# Side-chain swaps in a nanobody designed against a DUF736 protein

The target was a DUF736 domain-containing protein from Alphaproteobacteria.

Target sequence, possibly a single domain of the protein: MSTIGIFTANADGSFTGDIDTLALKLKKVQIRPVADKASDNHPDYRITCGKANLGAAWLKTSKEGKVYRSVRLDDPSFGRPIDAILIEMDKVETMIWSRSNGSRED

Starting nanobody, numbered sequentially rather than by an antibody scheme: EVQLQASGGGLVQAGGSLRLSCAASRSSISNYGIGWYRQAPGKQRELVASIYTNNIALYPDSVKGRFAISRDNAENTVYLQMNSLKPEDTAVYYCNTITSSGPDFWGQGTQVTVSS

In silico complex, binder last:
């Protein structure tokens, strides 16, 4: 598992932070809650950087009861979507990526 | 600095409803994101509802559709309406401000017990 970003939670329910990998250097990424959901499958959050839509997130509870956000990042420049979680670690909201089966072969 | 007091717990049969109150003092509730949390014996404290300064509310899947959080600025109070209660909802319920890494000052919670 790799940390790919550090975020600050805001009083309006948004998170602001940076994503930093070898190929992906994004500043002022915003994760903002979505009002007026049409269905249970609708995302709880939209993720942006400037004008670019980066993806979505969903509020989840682990089997142990810990609350986190399941994150999916997808942009035309990605070979495939990036799946991550946003979770509090050591009092810091941390975006963590892990390689899964079916990861990019290239 | 806002002070928060949770109340409204009690004993209720499965399928029933209960409304919890989180009364604020020393500051306006409108300035804060507020969360409802619960802790069952032997389990970690978990967030079950949140309401932010823009009045957007979020819920984890375990309570979505059954719990509703609301803010009443005139009463300086945040409410948690709990419907379709299950024995698994039995816990002490707490309210607190939502912060990214703030210290956990937890007041007394309010006990909710759901009998089968």
């Amino acid at each position: 598992m790799s940390t790919i970003g550090i975020f600050t939670a805001n009083a309006d329910g948004s998170f602001t932070g940076d994503i930093d990998t070898l190929a992906l250097k994004l500043k002022k990424v915003q994760i903002r809650p979505v009002a007026d959901k049409a269905s249970d499958n609708h995302p709880d959050y939209r993720i942006t950087c400037g004008k670019a839509n980066l993806g979505a997130a969903w509020l989840k509870t682990s089997k142990e009861g810990k609350v986190y956000r399941s994150v999916r990042l997808d942009d035309p420049s990605f070979g495939r979507p990036i799946d991550a979680i946003l979770i509090e670690m050591d009092k810091v909201e941390t975006m963590i990526w892990s390689r899964s089966n079916g990861s990019r072969e290239d | 600095e806002v002070q928060l007091q949770a109340s409204g717990g009690g004993l209720v049969q499965a399928g029933g409803s209960l409304r919890l109150s989180c009364a604020a003092s020393r500051s306006s509730i409108s300035n804060y994101g507020i969360g409802w949390y619960r802790q069952a014996p032997g389990k970690q404290r978990e967030l079950v509802a949140s309401i932010y300064t823009n009045n957007i509310a979020l819920y984890p899947d375990s309570v979505k559709g059954r719990f509703a959080i609301s803010r009443d600025n005139a009463e300086n109070t945040v409410y948690l309406q709990m419907n379709s209660l299950k024995p698994e909802d039995t816990a002490v319920y707490y309210c607190n401000t939502i912060t990214s890494s703030g210290p956990d000052f937890w007041g007394q919670g309010t006990q909710v017990t759901v009998s089968s």

None of these binders was made or assayed, so every structure and binding effect described here is a prediction.

Design 1. Two swaps were made together in the binder's CDR2, Thr53Leu and Tyr59Phe. Thr53 had rested against target Ala11, while Tyr59 only grazed target Leu59. The design underperformed the starting nanobody in silico. It could not be placed reliably on the target, so its contacts were unknown. Each swap removed a hydroxyl, and leucine also added bulk beside the target's Ala11 loop. Lost polarity or crowding may have been responsible, but the two swaps could not be judged separately.

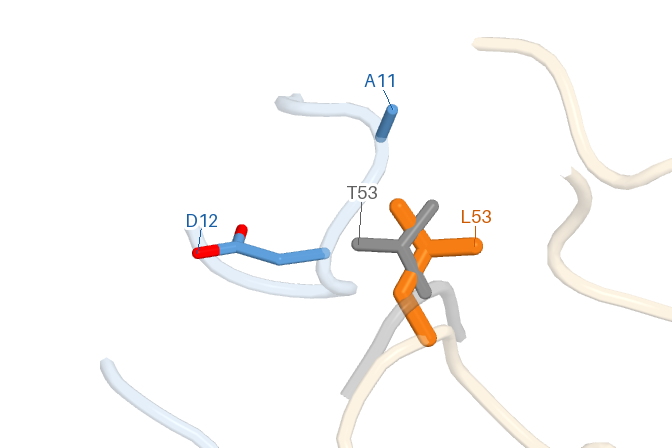
Thr53Leu beside target Ala11 and Asp12, with the old side chain in gray, the new one in orange and target residues in blue. Here and below, any dashes link polar atoms that lie close in one sampled model; the text follows the consensus of the predictions, so the two can differ.

Design 2. The swap Tyr52Thr shortened a CDR2 side chain that had lain against target Asp12 and Gly13. Computed binding went down, and no dependable pose emerged. Glycine has no side chain and leaves its backbone open to a flat aromatic ring. Threonine, although it retains a hydroxyl, was probably too short to cover that surface.

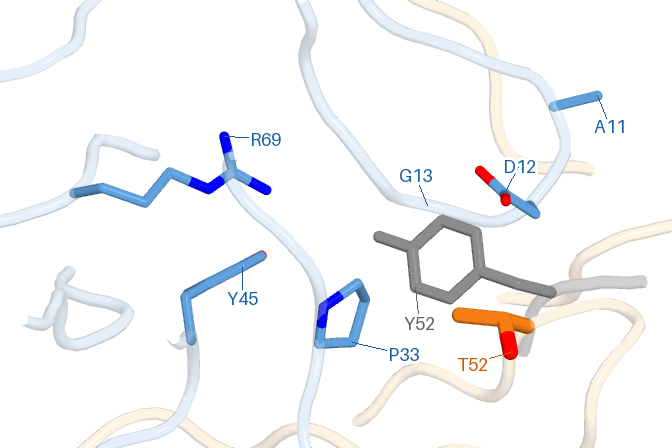
Tyr52Thr with target Ala11, Asp12, Gly13, Pro33, Tyr45 and Arg69.

Design 3. Gly33Tyr in CDR1 was combined with Leu58Trp in CDR2. The binder's Gly33 had made only glancing contact with target Ala11, whereas Leu58 sat against target Pro33, Asp44 and Tyr45. Computed binding fell sharply, and the position of the nanobody became uncertain. Both swaps introduced large rings where smaller residues had met the target. Crowding was a plausible cause, though it could have arisen at either site or both.

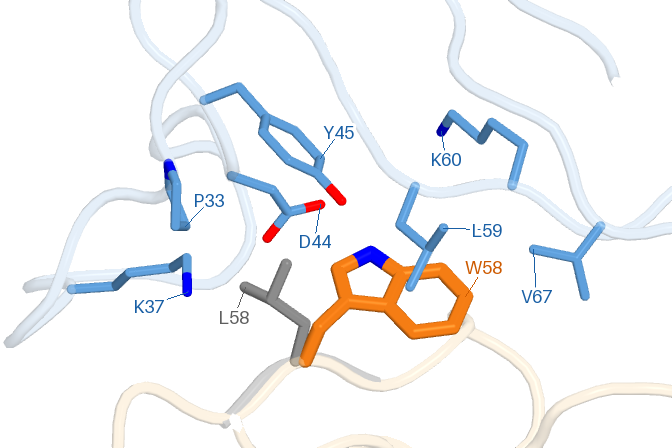
Leu58Trp laid onto the earlier design's pose, among target residues including Pro33, Asp44, Tyr45 and Leu59.

Design 4. This design paired Asn54Ser in CDR2 with Ile98Val in CDR3. Asn54 had leaned on target Asp12 and hydrogen-bonded to its backbone, and Ile98 had no persistent contact with the target. The pair outperformed the starting nanobody in silico, and both swaps were carried forward in what became the current lead. Ser54 kept the packing and the hydrogen bond, while Val98 remained out of contact. Serine may have made the same bond with less side-chain motion to restrain, or valine may have suited the base of CDR3. The unchanged contacts gave no grounds for choosing between these explanations.

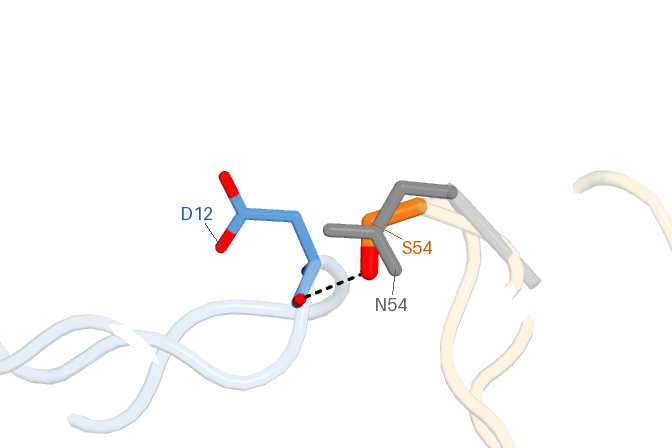
Asn54Ser next to target Asp12.

Design 5. Gly33Asn was introduced along with Ser54Asn, which restored the original CDR2 residue. The binder's Gly33 had brushed target Ala11, and Ser54 had been hydrogen-bonded to the backbone of target Asp12. The design underperformed the current lead by a wide margin in silico and had no trustworthy pose. Since Asn54 had been compatible with a defined interface in the starting nanobody, suspicion fell on position 33, which had also been changed in design 3. A side chain there may have crowded the Ala11 loop or disturbed CDR1, although no design changed Gly33 alone.

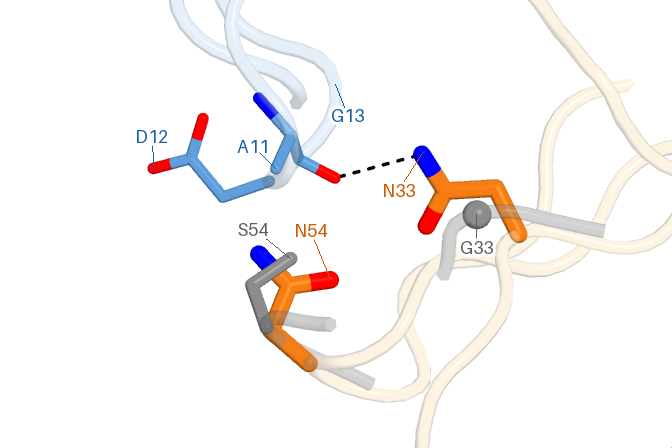
Gly33Asn and Ser54Asn near target Ala11, Asp12 and Gly13.

Design 6. Leu58Ile exchanged the CDR2 leucine that lay on target Pro33, Asp44 and Tyr45 for its isomer. Computed binding declined. Ile58 still met Pro33 and Tyr45, but it gave up Asp44 and touched target Leu59 instead. The two side chains have the same volume and similar hydrophobicity, so shape was the likely issue. Isoleucine branches closer to the backbone and may have filled this site less snugly.

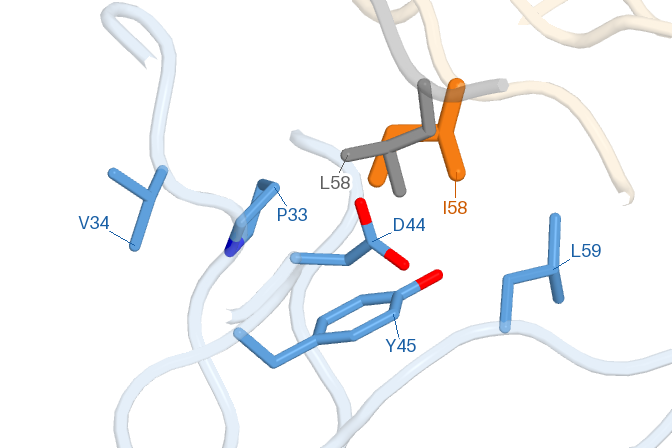
Leu58Ile with target Pro33, Val34, Asp44, Tyr45 and Leu59.

Design 7. In CDR3, Ser100Lys put a long, positively charged side chain in place of a serine that had touched target Ala9. Computed binding was essentially unchanged, and the swap was not retained. Lys100 made no lasting contact with the target. The Ala9 contact had apparently been worth little, and the flexible lysine could presumably turn toward solvent.

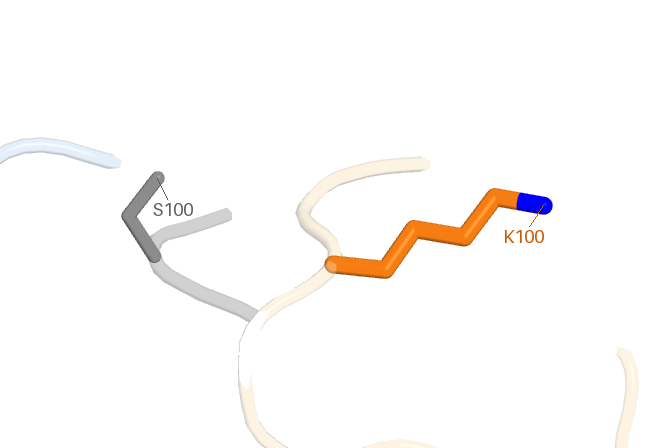
Ser100Lys, with the old binder laid onto the new pose and no target residue near enough to be drawn.

Design 8. Gly102Leu added a side chain at a CDR3 position that had not consistently touched the target. Computed binding went up, and this design took over as the current lead. Leu102 only skimmed target Glu88, which was too little contact to explain the gain. Because leucine permits fewer backbone conformations than glycine, it may have steadied the loop in a useful shape.

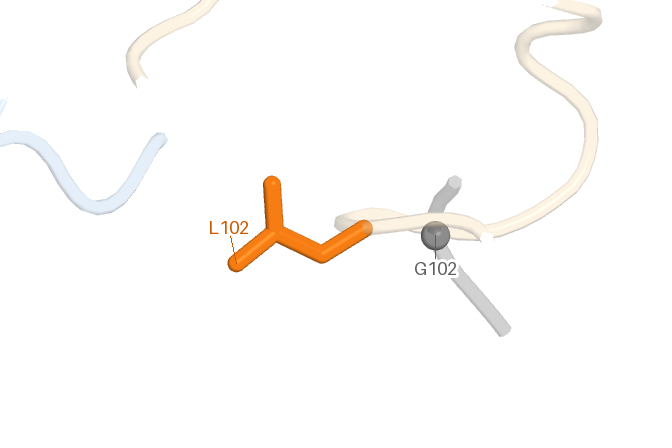
Gly102Leu, with no target residue close enough to be shown.

Design 9. The CDR1 swap Asn31Arg replaced a residue in marginal contact with target Ala11. The design ran level with the current lead in silico and was set aside. Arg31 found no regular partner on the target, and elsewhere the salt bridge between binder Asp104 and target Lys91 disappeared. Position 31 therefore seemed peripheral. The salt bridge also appeared dispensable here, as can happen when charged groups are exposed to water.

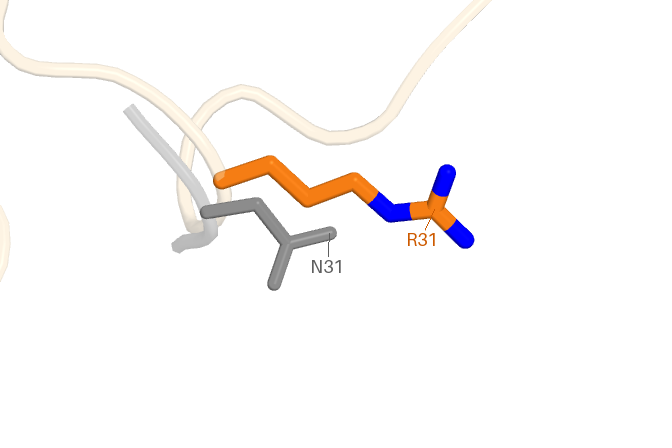
Asn31Arg, with no target residue within drawing range.

Design 10. Tyr52Phe removed just the hydroxyl from the CDR2 tyrosine, which in the current lead covered target Ala11, Asp12 and Gly13. Computed binding dropped steeply, and no convincing pose was found. Together with design 2, this suggested that the site required both the ring and the hydroxyl at its tip. No hydrogen bond had been identified for that hydroxyl, however, so the contacts did not account for its importance.

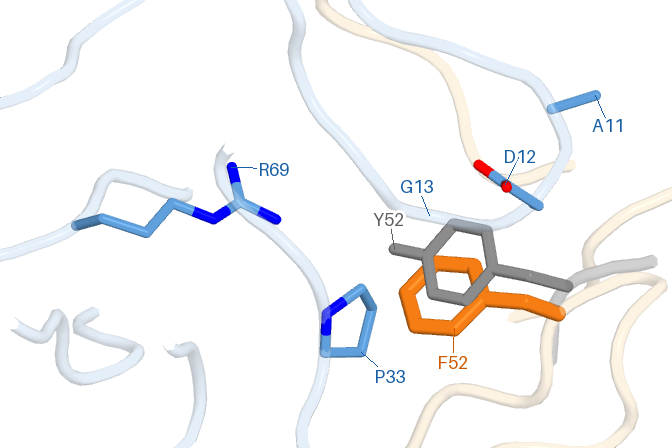
Tyr52Phe with target Ala11, Asp12, Gly13, Pro33 and Arg69.

Design 11. Leu58Ser placed a small polar residue at the CDR2 position that was then nestled against target Asp44 and Tyr45. This design greatly underperformed the current lead in silico, and its placement on the target was unresolved. Serine probably left empty the space that leucine had filled beside the tyrosine ring. Read alongside the isoleucine result, the loss implied that both hydrophobic bulk and shape mattered at position 58.

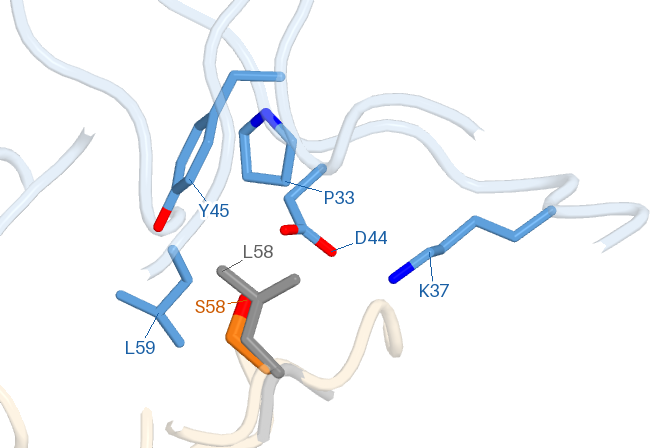
Leu58Ser with target Pro33, Lys37, Asp44, Tyr45 and Leu59.

Design 12. Ser101Gly removed a CDR3 side chain that had been resting on target Glu88. The design outperformed the current lead in silico and replaced it. Gly101 itself made only faint contact with target Glu88 and Glu93, but the neighboring Ser100 now pressed against Glu93 and hydrogen-bonded to it. Glycine can adopt backbone angles that are unfavorable for other residues, and it probably let the loop bring the Ser100 hydroxyl to this acidic partner.

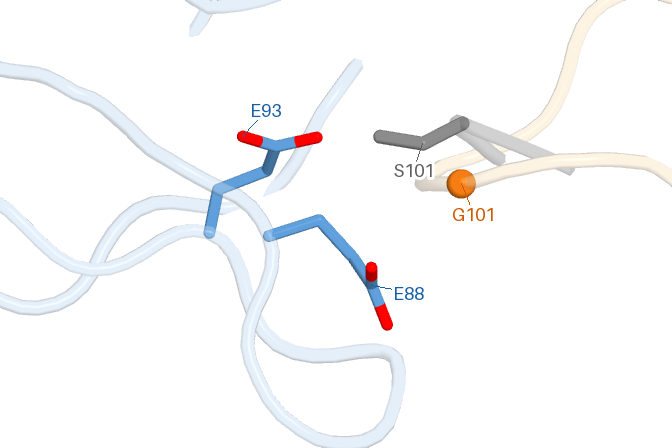
Ser101Gly beside target Glu88 and Glu93.

Design 13. Ile56Phe enlarged a CDR2 residue that had lain along target Pro33, Val34 and Ala35. Computed binding stayed about the same, so Ile56 was kept. Phe56 held on to Pro33 and reached target Tyr45, but no longer met Val34 or Ala35. Binder Leu58 shifted from Asp44 and Tyr45 to target Leu59, and framework Lys64 lost its salt bridge with target Asp44. The ring seemed to have traded one set of contacts for another of similar value, perhaps by taking over from Leu58 at Tyr45.

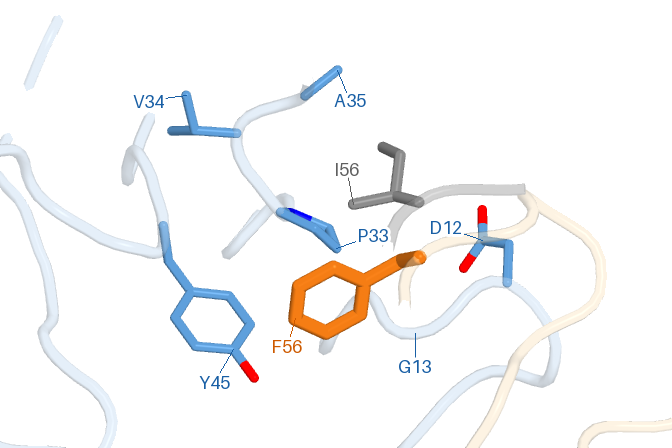
Ile56Phe with target residues including Pro33, Val34, Ala35 and Tyr45.

Design 14. Ser100Asn changed the CDR3 serine that now packed against target Glu93 and formed a hydrogen bond with it. A large fall in computed binding followed. Asn100 merely brushed target Ala9, Glu88, Lys91 and Glu93, and the backbone of binder Leu102 lost a hydrogen bond to Lys91. Asparagine can donate hydrogen bonds, but its larger amide probably did not fit the geometry and displaced the loop. Lysine had been tolerated here in design 7, before Ser100 engaged Glu93, so the position had apparently become selective only as CDR3 changed.

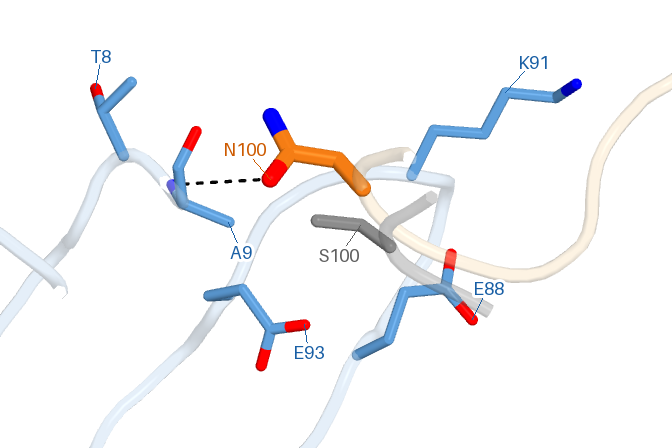
Ser100Asn with target Thr8, Ala9, Glu88, Lys91 and Glu93.

Design 15. Tyr52Phe was tried again, this time on the lead containing Gly101, where the CDR2 tyrosine still lay over target Ala11, Asp12 and Gly13. Once more, computed binding went down substantially. A pose was obtained in this case, and Phe52 stayed on Asp12 and Gly13 but no longer packed against Ala11. The hydroxyl may have helped to seat the ring or suited its polar surroundings, although the modest change in contacts did not fully explain so large a loss.

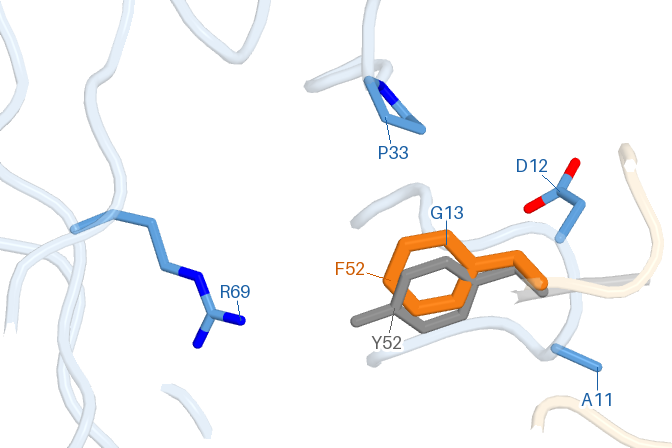
Tyr52Phe among target Ala11, Asp12, Gly13, Pro33 and Arg69.

Design 16. Ser100Asp put a negative charge on the CDR3 residue that was hydrogen-bonded to target Glu93. In silico, the design underperformed the current lead severely. Asp100 lost Glu93 and only grazed target Ala9 and Glu88, while the bond from the Leu102 backbone to target Lys91 was again missing. An ionized aspartate cannot donate a hydrogen bond and would be repelled by the nearby glutamates. Neutral asparagine had also caused a large loss, however, so the absence of serine's compact hydroxyl was probably the shared cause.

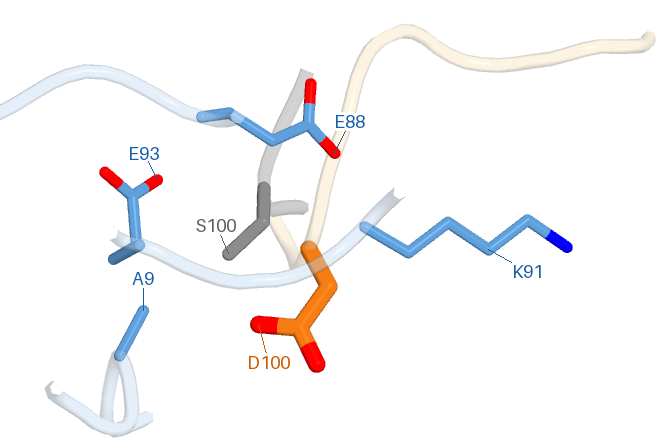
Ser100Asp with target Ala9, Glu88, Lys91 and Glu93.

The best design overall was design 12, which carried Asn54Ser, Ile98Val, Ser101Gly and Gly102Leu. It far outperformed the starting nanobody in silico, and its interface was predicted with confidence.

Final nanobody sequence: EVQLQASGGGLVQAGGSLRLSCAASRSSISNYGIGWYRQAPGKQRELVASIYTSNIALYPDSVKGRFAISRDNAENTVYLQMNSLKPEDTAVYYCNTVTSGLPDFWGQGTQVTVSS

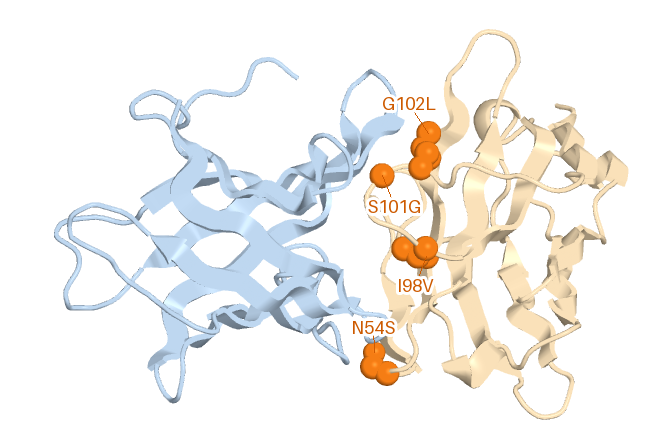
The whole final complex, with the target in pale blue, the binder in pale orange and the side chains that differ from the start as orange spheres.

Against this target, the predictions favored a closely fitted CDR2. Tyr52 covered target Ala11, Asp12 and Gly13, and neither threonine nor phenylalanine could stand in for it. Beside it, the small polar residues Thr53 and Ser54 hydrogen-bonded to the backbone of the target's Ala11 and Asp12 loop. The patch around target Pro33 and Tyr45 favored hydrophobic side chains. Isoleucine and phenylalanine served about equally at binder position 56, whereas position 58 preferred leucine to isoleucine or serine.

In CDR3, the predictions favored serine at position 100 to bond with target Glu93, glycine at 101, and leucine at 102, whose backbone bonded to target Lys91. Binder Glu46 and Leu47 added framework packing against target Gly65 and Val67, though neither was varied. The salt bridges from binder Lys64 to target Asp44 and from binder Asp104 to target Lys91 seemed secondary, since each was lost in a design with little change in computed binding.

The predictions argued most strongly against removing the Tyr52 hydroxyl, shrinking Leu58 to serine, or placing asparagine or aspartate at position 100 once its serine had engaged Glu93. They also suggested keeping the binder's Gly33, although that evidence came only from paired swaps. Long positive side chains at positions 31 and 100 brought no predicted gain in the leads on which they were tried.